Target: phage tail protein from Pseudomonadota.

Target sequence: MDLDFVIGRLKAATTGFKAIGGAADMDAALAGAVTVPSAFVIPLADQASEQAHTGTYDETDLNEFGVVLAVSNLRDTRGAAALATLAPIRAQVRGALAGWVPDEDTGEPVTKVRGQLLRFDGDGRLWWIDRFVWKSFYRSNP

Starting nanobody, numbered sequentially along the chain: QVQLVESGGGLVQPGRSLRLSCAASGYTYSFLLMAWYRQAPGKQRELVASILGRHRTEYADSVKGRFTISRDNGKNTVYLQMNSLKPEDTAVYYCNVLSEDYWGQGTQVTVSS

Co-folded model of the target and the binder:
Amino acid sequence: MDLDFVIGRLKAATTGFKAIGGAADMDAALAGAVTVPSAFVIPLADQASEQAHTGTYDETDLNEFGVVLAVSNLRDTRGAAALATLAPIRAQVRGALAGWVPDEDTGEPVTKVRGQLLRFDGDGRLWWIDRFVWKSFYRSNP
Amino acid sequence: QVQLVESGGGLVQPGRSLRLSCAASGYTYSFLLMAWYRQAPGKQRELVASILGRHRTEYADSVKGRFTISRDNGKNTVYLQMNSLKPEDTAVYYCNVLSEDYWGQGTQVTVSS
Repeated sequence: MDLDFVIGRLKAATTGFKAIGGAADMDAALAGAVTVPSAFVIPLADQASEQAHTGTYDETDLNEFGVVLAVSNLRDTRGAAALATLAPIRAQVRGALAGWVPDEDTGEPVTKVRGQLLRFDGDGRLWWIDRFVWKSFYRSNP
Repeated sequence: QVQLVESGGGLVQPGRSLRLSCAASGYTYSFLLMAWYRQAPGKQRELVASILGRHRTEYADSVKGRFTISRDNGKNTVYLQMNSLKPEDTAVYYCNVLSEDYWGQGTQVTVSS
């Protein structure tokens, strides 16, 4: 699953992120120094979607991906300040992606599944994921 | 669909060790949160350990220094090495991915003389 189009959309439609990247960028950030706020687009359930849509409509891929958000959790109040900092950042991601139609030929929008806390790290970071799905049709419908 | 299968539980004497395994399918887990929880009879399920990515680990105070969570490179498997087991560690141990929506069936650990 190629998610570069999602990364490009976030870069074009959001502001204030120090970094926006993919799975390799997230792996690098988790190994060492993560700049905040950052967004990382990662694949989630990329294989299950192809086989769920094998009816009379022949080639439908249902793609699930996540936008992982890393933000500072260094304020005086625990959790509450980090969640308040996270809210406008999540709103930008939702505004950029939910209802967005990446391919005008298909007309299929990206839809939000849900968001969830991943973890408060001991180094003063909060990690969050917002999950999205997108239905695609691979050029089998000329 | 995510599927999680725990294994490695059993009956052991205090002071002994066990290693639990959780095999996950349906997701790429190199960068995702995986966790171990436990539930003793009559108690709420509690977090034991979590790992974010390959190396960012956290532990409950009651197990810190005795338990180690780890993840195989390139595999969708997480482990819980449990050393110096105590009777209060007796519980069903569950692994979890991303959220409370993806749980395994659990594996029983019983620490008893």

All structures and binding effects described here are computed predictions, not measurements.

## Step 1: L52Q/E58W

If L52Q/E58W is tested, it should come out far behind the running best, the starting nanobody. In CDR2, L52 rests against target L30, R119 and W127, while E58 lies against target R119 and hydrogen-bonds to the G122 backbone. The variant cannot be placed reliably. A polar glutamine may suit the largely hydrophobic patch poorly, though the bulky tryptophan could also be responsible.

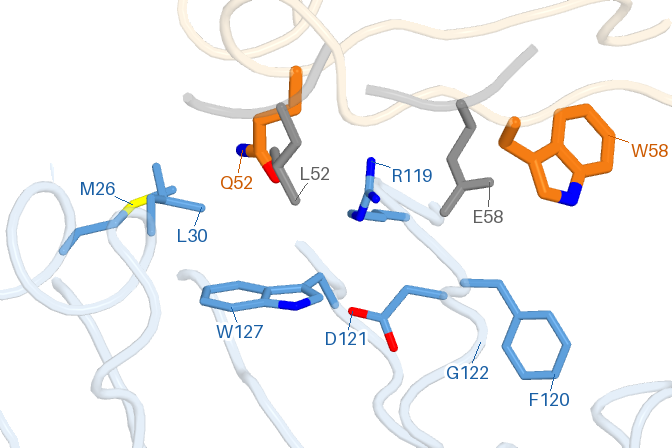
L52Q/E58W near target L30, R119, G122 and W127, with old side chains gray, new ones orange and target residues blue. Dashes in these pictures mark polar contacts in a single prediction; the text goes by what most predictions agree on, which may be fewer bonds.

## Step 2: L32D/S50M/R54V

L32D/S50M/R54V is predicted to impair binding severely. Binder L32 originally contacts target I42, S50 hydrogen-bonds to target R119, and R54 forms a salt bridge with target D27. No dependable pose emerges afterwards. Each mutation removes the chemistry behind one contact, putting charge beside a hydrophobic residue or taking away a polar partner, so any of them could contribute.

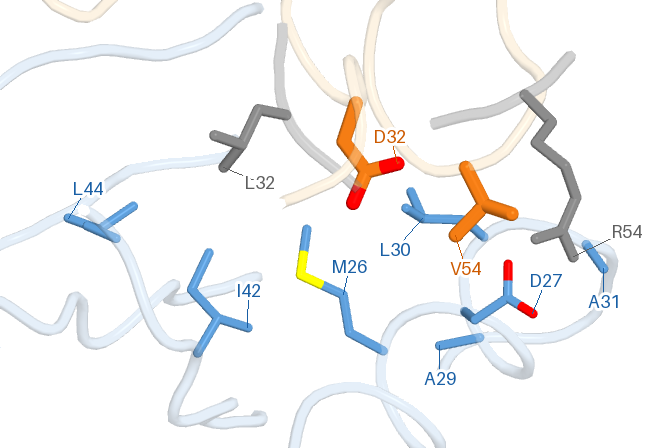
L32D and R54V near target D27, L30 and I42, with the variant laid onto the earlier pose.

## Step 3: F31Y/L33I/L52Y

Predicted affinity for F31Y/L33I/L52Y: heavily compromised. Binder F31 sits against target A23, M26 and D27, L33 against target L118, and L52 against target L30, R119 and W127. The added hydroxyls may be costly to bury, or isoleucine's branching may fit poorly. The variant's placement is too uncertain to tell.

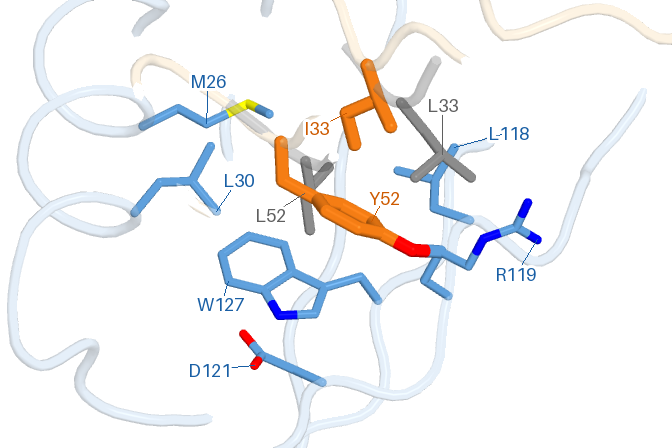
L52Y and L33I near target L30, L118, R119 and W127.

## Step 4: I51L/R56F/E58Q

I51L/R56F/E58Q should come out behind the running best. Binder R56 forms salt bridges with target D121 and D123 and hydrogen bonds with target L30, G32 and R119. The variant is modelled in a different pose, with F56 against target M26, L30, L118, R119 and W127. Binder Q58 only grazes the target, and position 51 loses its faint contact with target R119. The new hydrophobic packing apparently does not make up for the lost polar network.

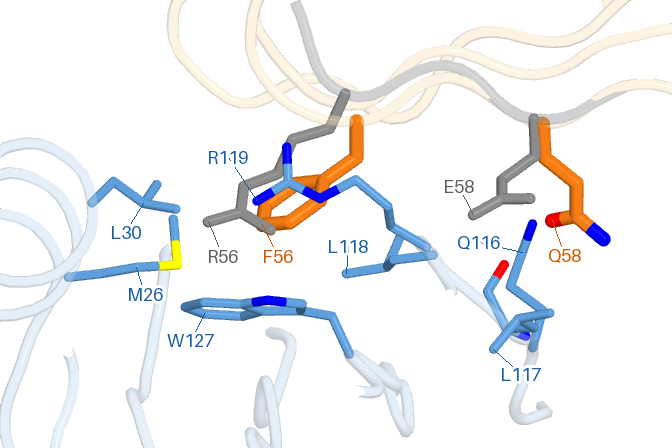
R56F and E58Q near target M26, L30, L118, R119 and W127, with the old binder laid onto the new pose.

## Step 5: T28R/L32A

T28R/L32A is expected to weaken binding. In CDR1, T28 only brushes target P43 and L44, while L32 leans on target I42. The variant has no well-defined pose. Alanine may be too short to maintain the hydrophobic contact, but its effect cannot be separated from that of the long, charged arginine.

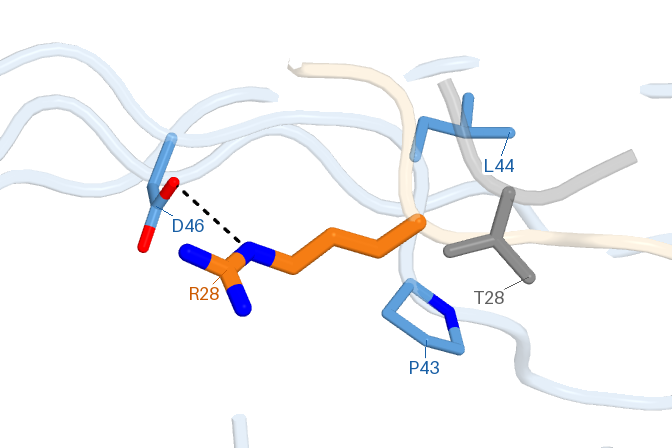
T28R near target P43, L44 and D46.

## Step 6: L32K/L52W

Expected affinity for L32K/L52W: much reduced. Both binder leucines make nonpolar contacts, L32 with target I42 and L52 with the patch around target L30 and W127. Lysine brings a charge to the first site, and tryptophan may overfill the second. Neither explanation is certain without a trustworthy model of the complex.

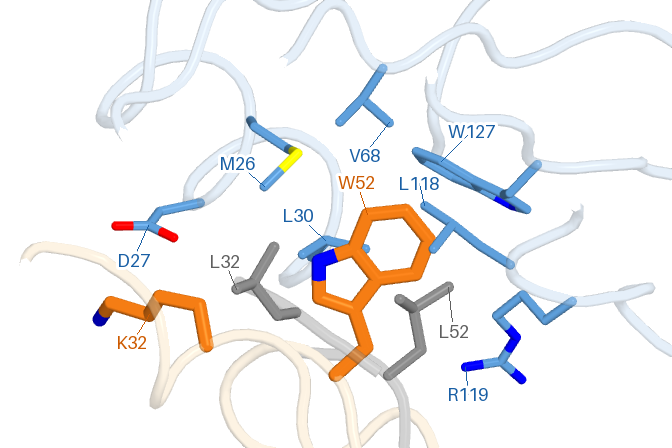
L52W and L32K near target M26, L30, L118 and W127.

## Step 7: L33A/I51V

If tested, L33A/I51V should fall far behind the running best, still the starting design. Binder L33 covers target L118, whereas I51 hardly reaches target R119. Shortening both leaves no convincing pose. Lost packing against target L118 is the simplest inference, although I51V could also alter how CDR2 is supported.

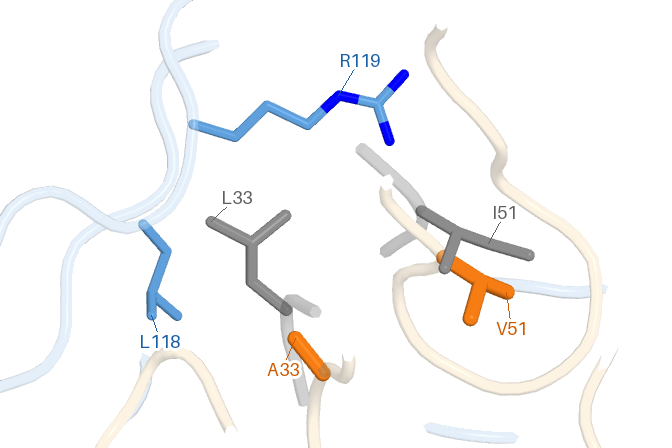
L33A/I51V near target L118 and R119.

## Step 8: S30R/S99N/D101E

S30R/S99N/D101E is predicted to improve binding, and it becomes the running best. Binder S99 had skimmed target Q116 and R131, and D101 target R114, but none of the three new residues holds a lasting contact. Their own contacts therefore do not explain the gain.

Elsewhere, binder T28 gains a backbone-to-backbone hydrogen bond with target L44, R56 bonds to the backbone of target A29, and the T57 backbone bonds to target R119. Binder E58 loses its bond to target G122, along with an unfavorable approach to the like-charged target D121. The benefit may be indirect.

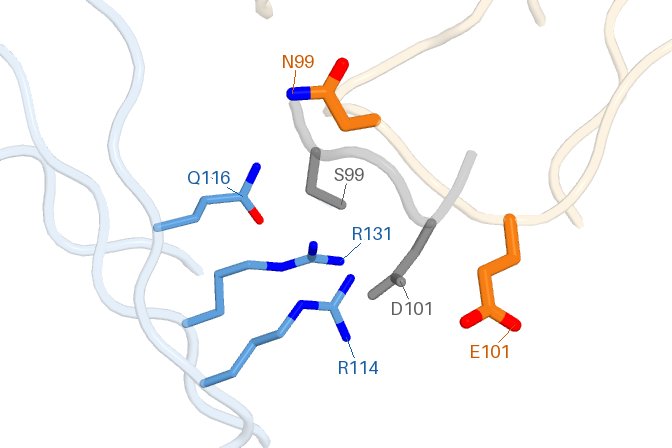
D101E and S99N near target R114, Q116 and R131.

## Step 9: L52F/N99D

Modelled affinity for L52F/N99D: improved, and both mutations are carried forward. Binder F52 keeps the leucine's contacts with target L30, R119 and W127 and also reaches M26 and L118. Binder D99 makes only glancing contact with target Q116. Meanwhile, binder Y27 loses its packing on target L44, and R56 its bond to target A29.

Phenylalanine plausibly fills the hydrophobic patch better than leucine, without the polar groups of glutamine and tyrosine or the bulk of tryptophan. None of these substitutions was made alone, however.

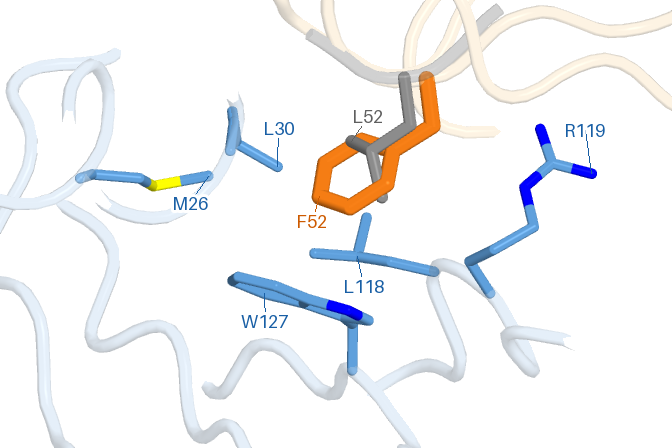
L52F among target M26, L30, L118, R119 and W127.

## Step 10: T28K/E100D

T28K/E100D should come out ahead of the running best, and it takes that place. Binder K28 stays against target P43 and trades the backbone hydrogen bond with target L44 for a salt bridge with target D46. In CDR3, D100 keeps the salt bridges to target R114 and R131, while the shorter side chain no longer sits close to the negative target E64. Better charge matching at either site may outweigh the losses, which include the packing of binder R56 on target L30.

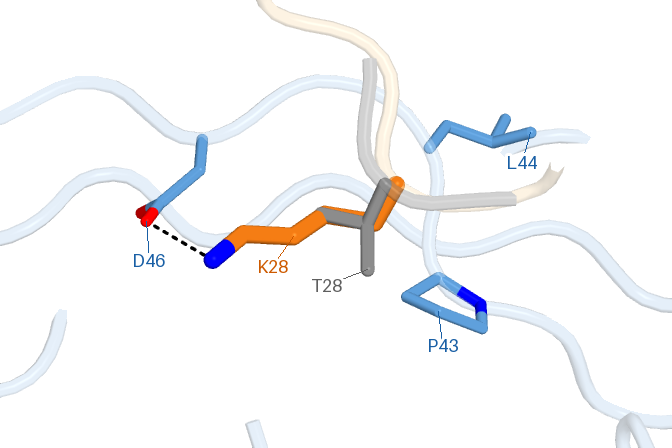
T28K near target P43, L44 and D46.

## Step 11: Y27Q/Y29I

Y27Q/Y29I is predicted to weaken binding greatly. In the running best, Y29 lies against target A23, M26 and I42 and hydrogen-bonds to target D27, whereas I29 makes no stable contact. The pose shifts: binder F31 takes over the tyrosine's packing partners, and Q27 meets target L44, where Y27 had only grazed target A45. Binder K28 loses target P43 and D46, and L32 loses target L44. This suggests that Y29 helps position the whole of CDR1, though Y27Q may share the blame.

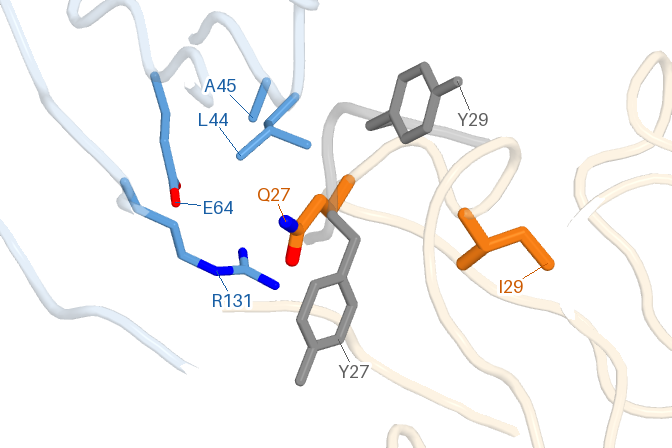
Y29I and Y27Q near target L44, A45, E64 and R131, with the old binder laid onto the new pose.

## Step 12: G53A/D100Y

Predicted affinity for G53A/D100Y: strongly compromised. Binder A53 presses on target L30, which the glycine scarcely reached. Binder Y100 gives up the salt bridges to target R114 and R131 and finds no steady partner. Losing the acid beside these arginines is a likely cause, but the added methyl at binder position 53 may also crowd the interface.

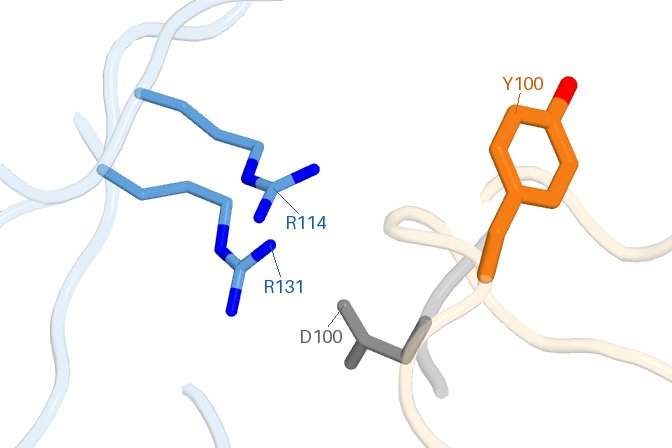
D100Y near target R114 and R131.

## Step 13: L32V/S50G

In a test, L32V/S50G should trail the running best by a wide margin. Beforehand, binder L32 contacts target L44 and S50 hydrogen-bonds to target R119. Afterwards the binding mode is unresolved. Valine is still hydrophobic but may lack the reach, and glycine removes the serine hydroxyl while making the backbone more flexible.

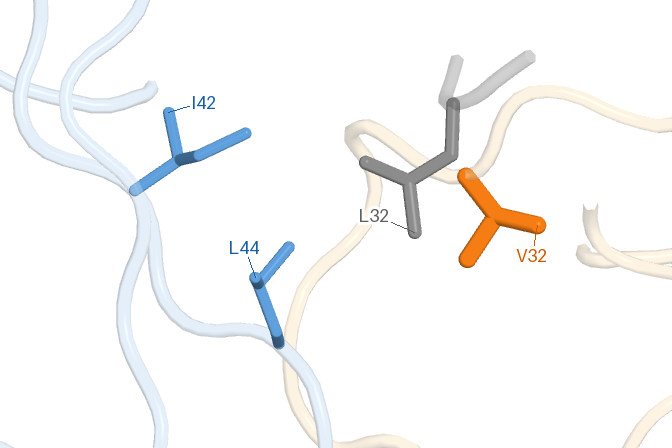
L32V near target I42 and L44, with the variant laid onto the earlier pose.

## Step 14: L32P/L98V

L32P/L98V is expected to impair binding sharply. Both binder leucines touch target L44, and L98 also lies against target R131 and makes backbone hydrogen bonds with target R114 and Q116. The variant cannot be positioned with confidence. Proline may distort CDR1, and the shorter, β-branched valine may disturb how CDR3 meets the target strand.

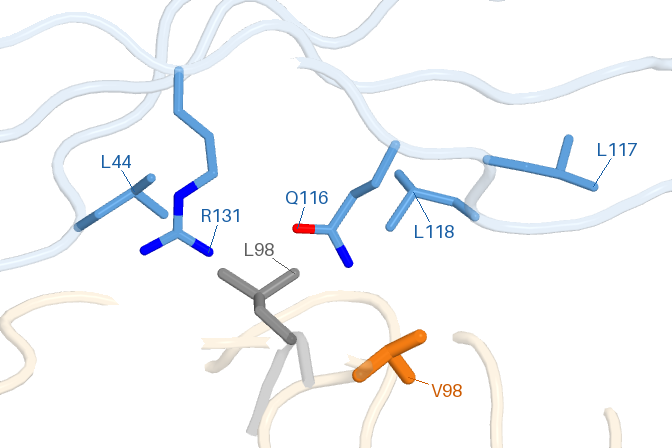
L98V near target L44, Q116 and R131.

## Step 15: Y29F/G53V

Computed affinity for Y29F/G53V: greatly reduced. Binder F29 retains the ring contacts with target A23, M26 and I42 but has no hydroxyl for target D27. Binder V53 now sits against target L30. Elsewhere, binder L32 loses target L44, S50 its bond to target R119, and F52 target M26. The missing hydrogen bond may matter, or a side chain at position 53 may wedge the surfaces apart, which would also fit the outcome with G53A.

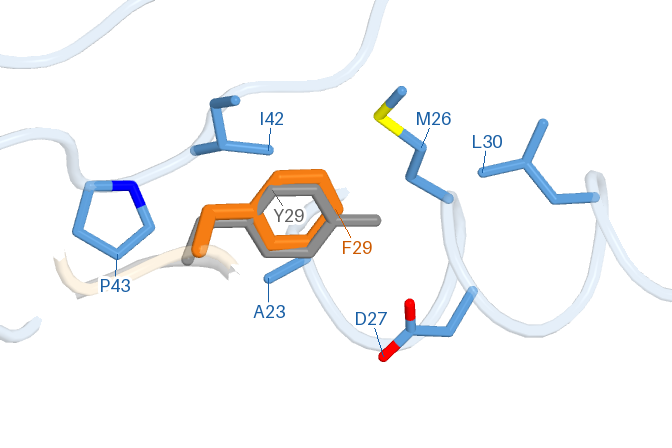
Y29F near target A23, M26, D27 and I42.

## The best design and what the target wants

The best design comes from step 10 and is predicted to bind far better than the start. It carries T28K/S30R/L52F/S99D/E100D/D101E.

Final sequence: QVQLVESGGGLVQPGRSLRLSCAASGYKYRFLLMAWYRQAPGKQRELVASIFGRHRTEYADSVKGRFTISRDNGKNTVYLQMNSLKPEDTAVYYCNVLDDEYWGQGTQVTVSS

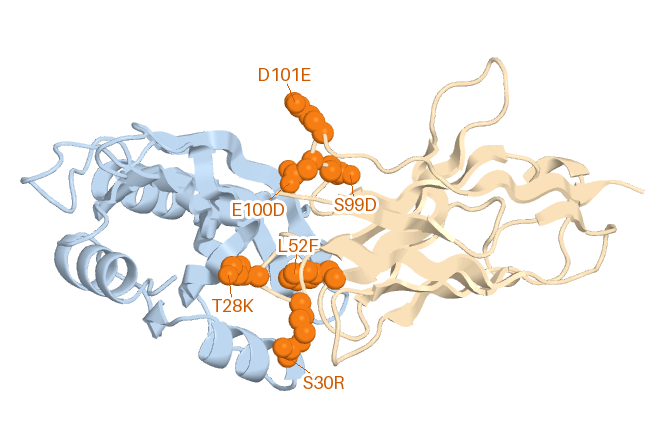
The final complex, with the target pale blue, the binder pale orange and side chains that differ from the start as orange spheres.

The predictions favor a hydrophobic center. Binder F52 covers target M26, L30, L118 and W127, with leucines at 32 and 98 against target L44 and at 33 against target L118. Binder Y29 supplies both a ring for packing and a hydroxyl for target D27, and F31 lies against target D27 and L30.

Around this center they favor complementary charges: binder K28 for target D46, R56 for target D121, E58 for target R119, and the short acid D100 for target R114 and R131. Binder S50 and Y102 add hydrogen bonds to target R119 and Q47, respectively.

The predictions argue against shortening or charging the interface leucines, placing polar or oversized residues at 52, enlarging G53, replacing Y29, and removing the charges at 56 and 100. Because every step combines mutations, each of these single-position preferences remains an inference.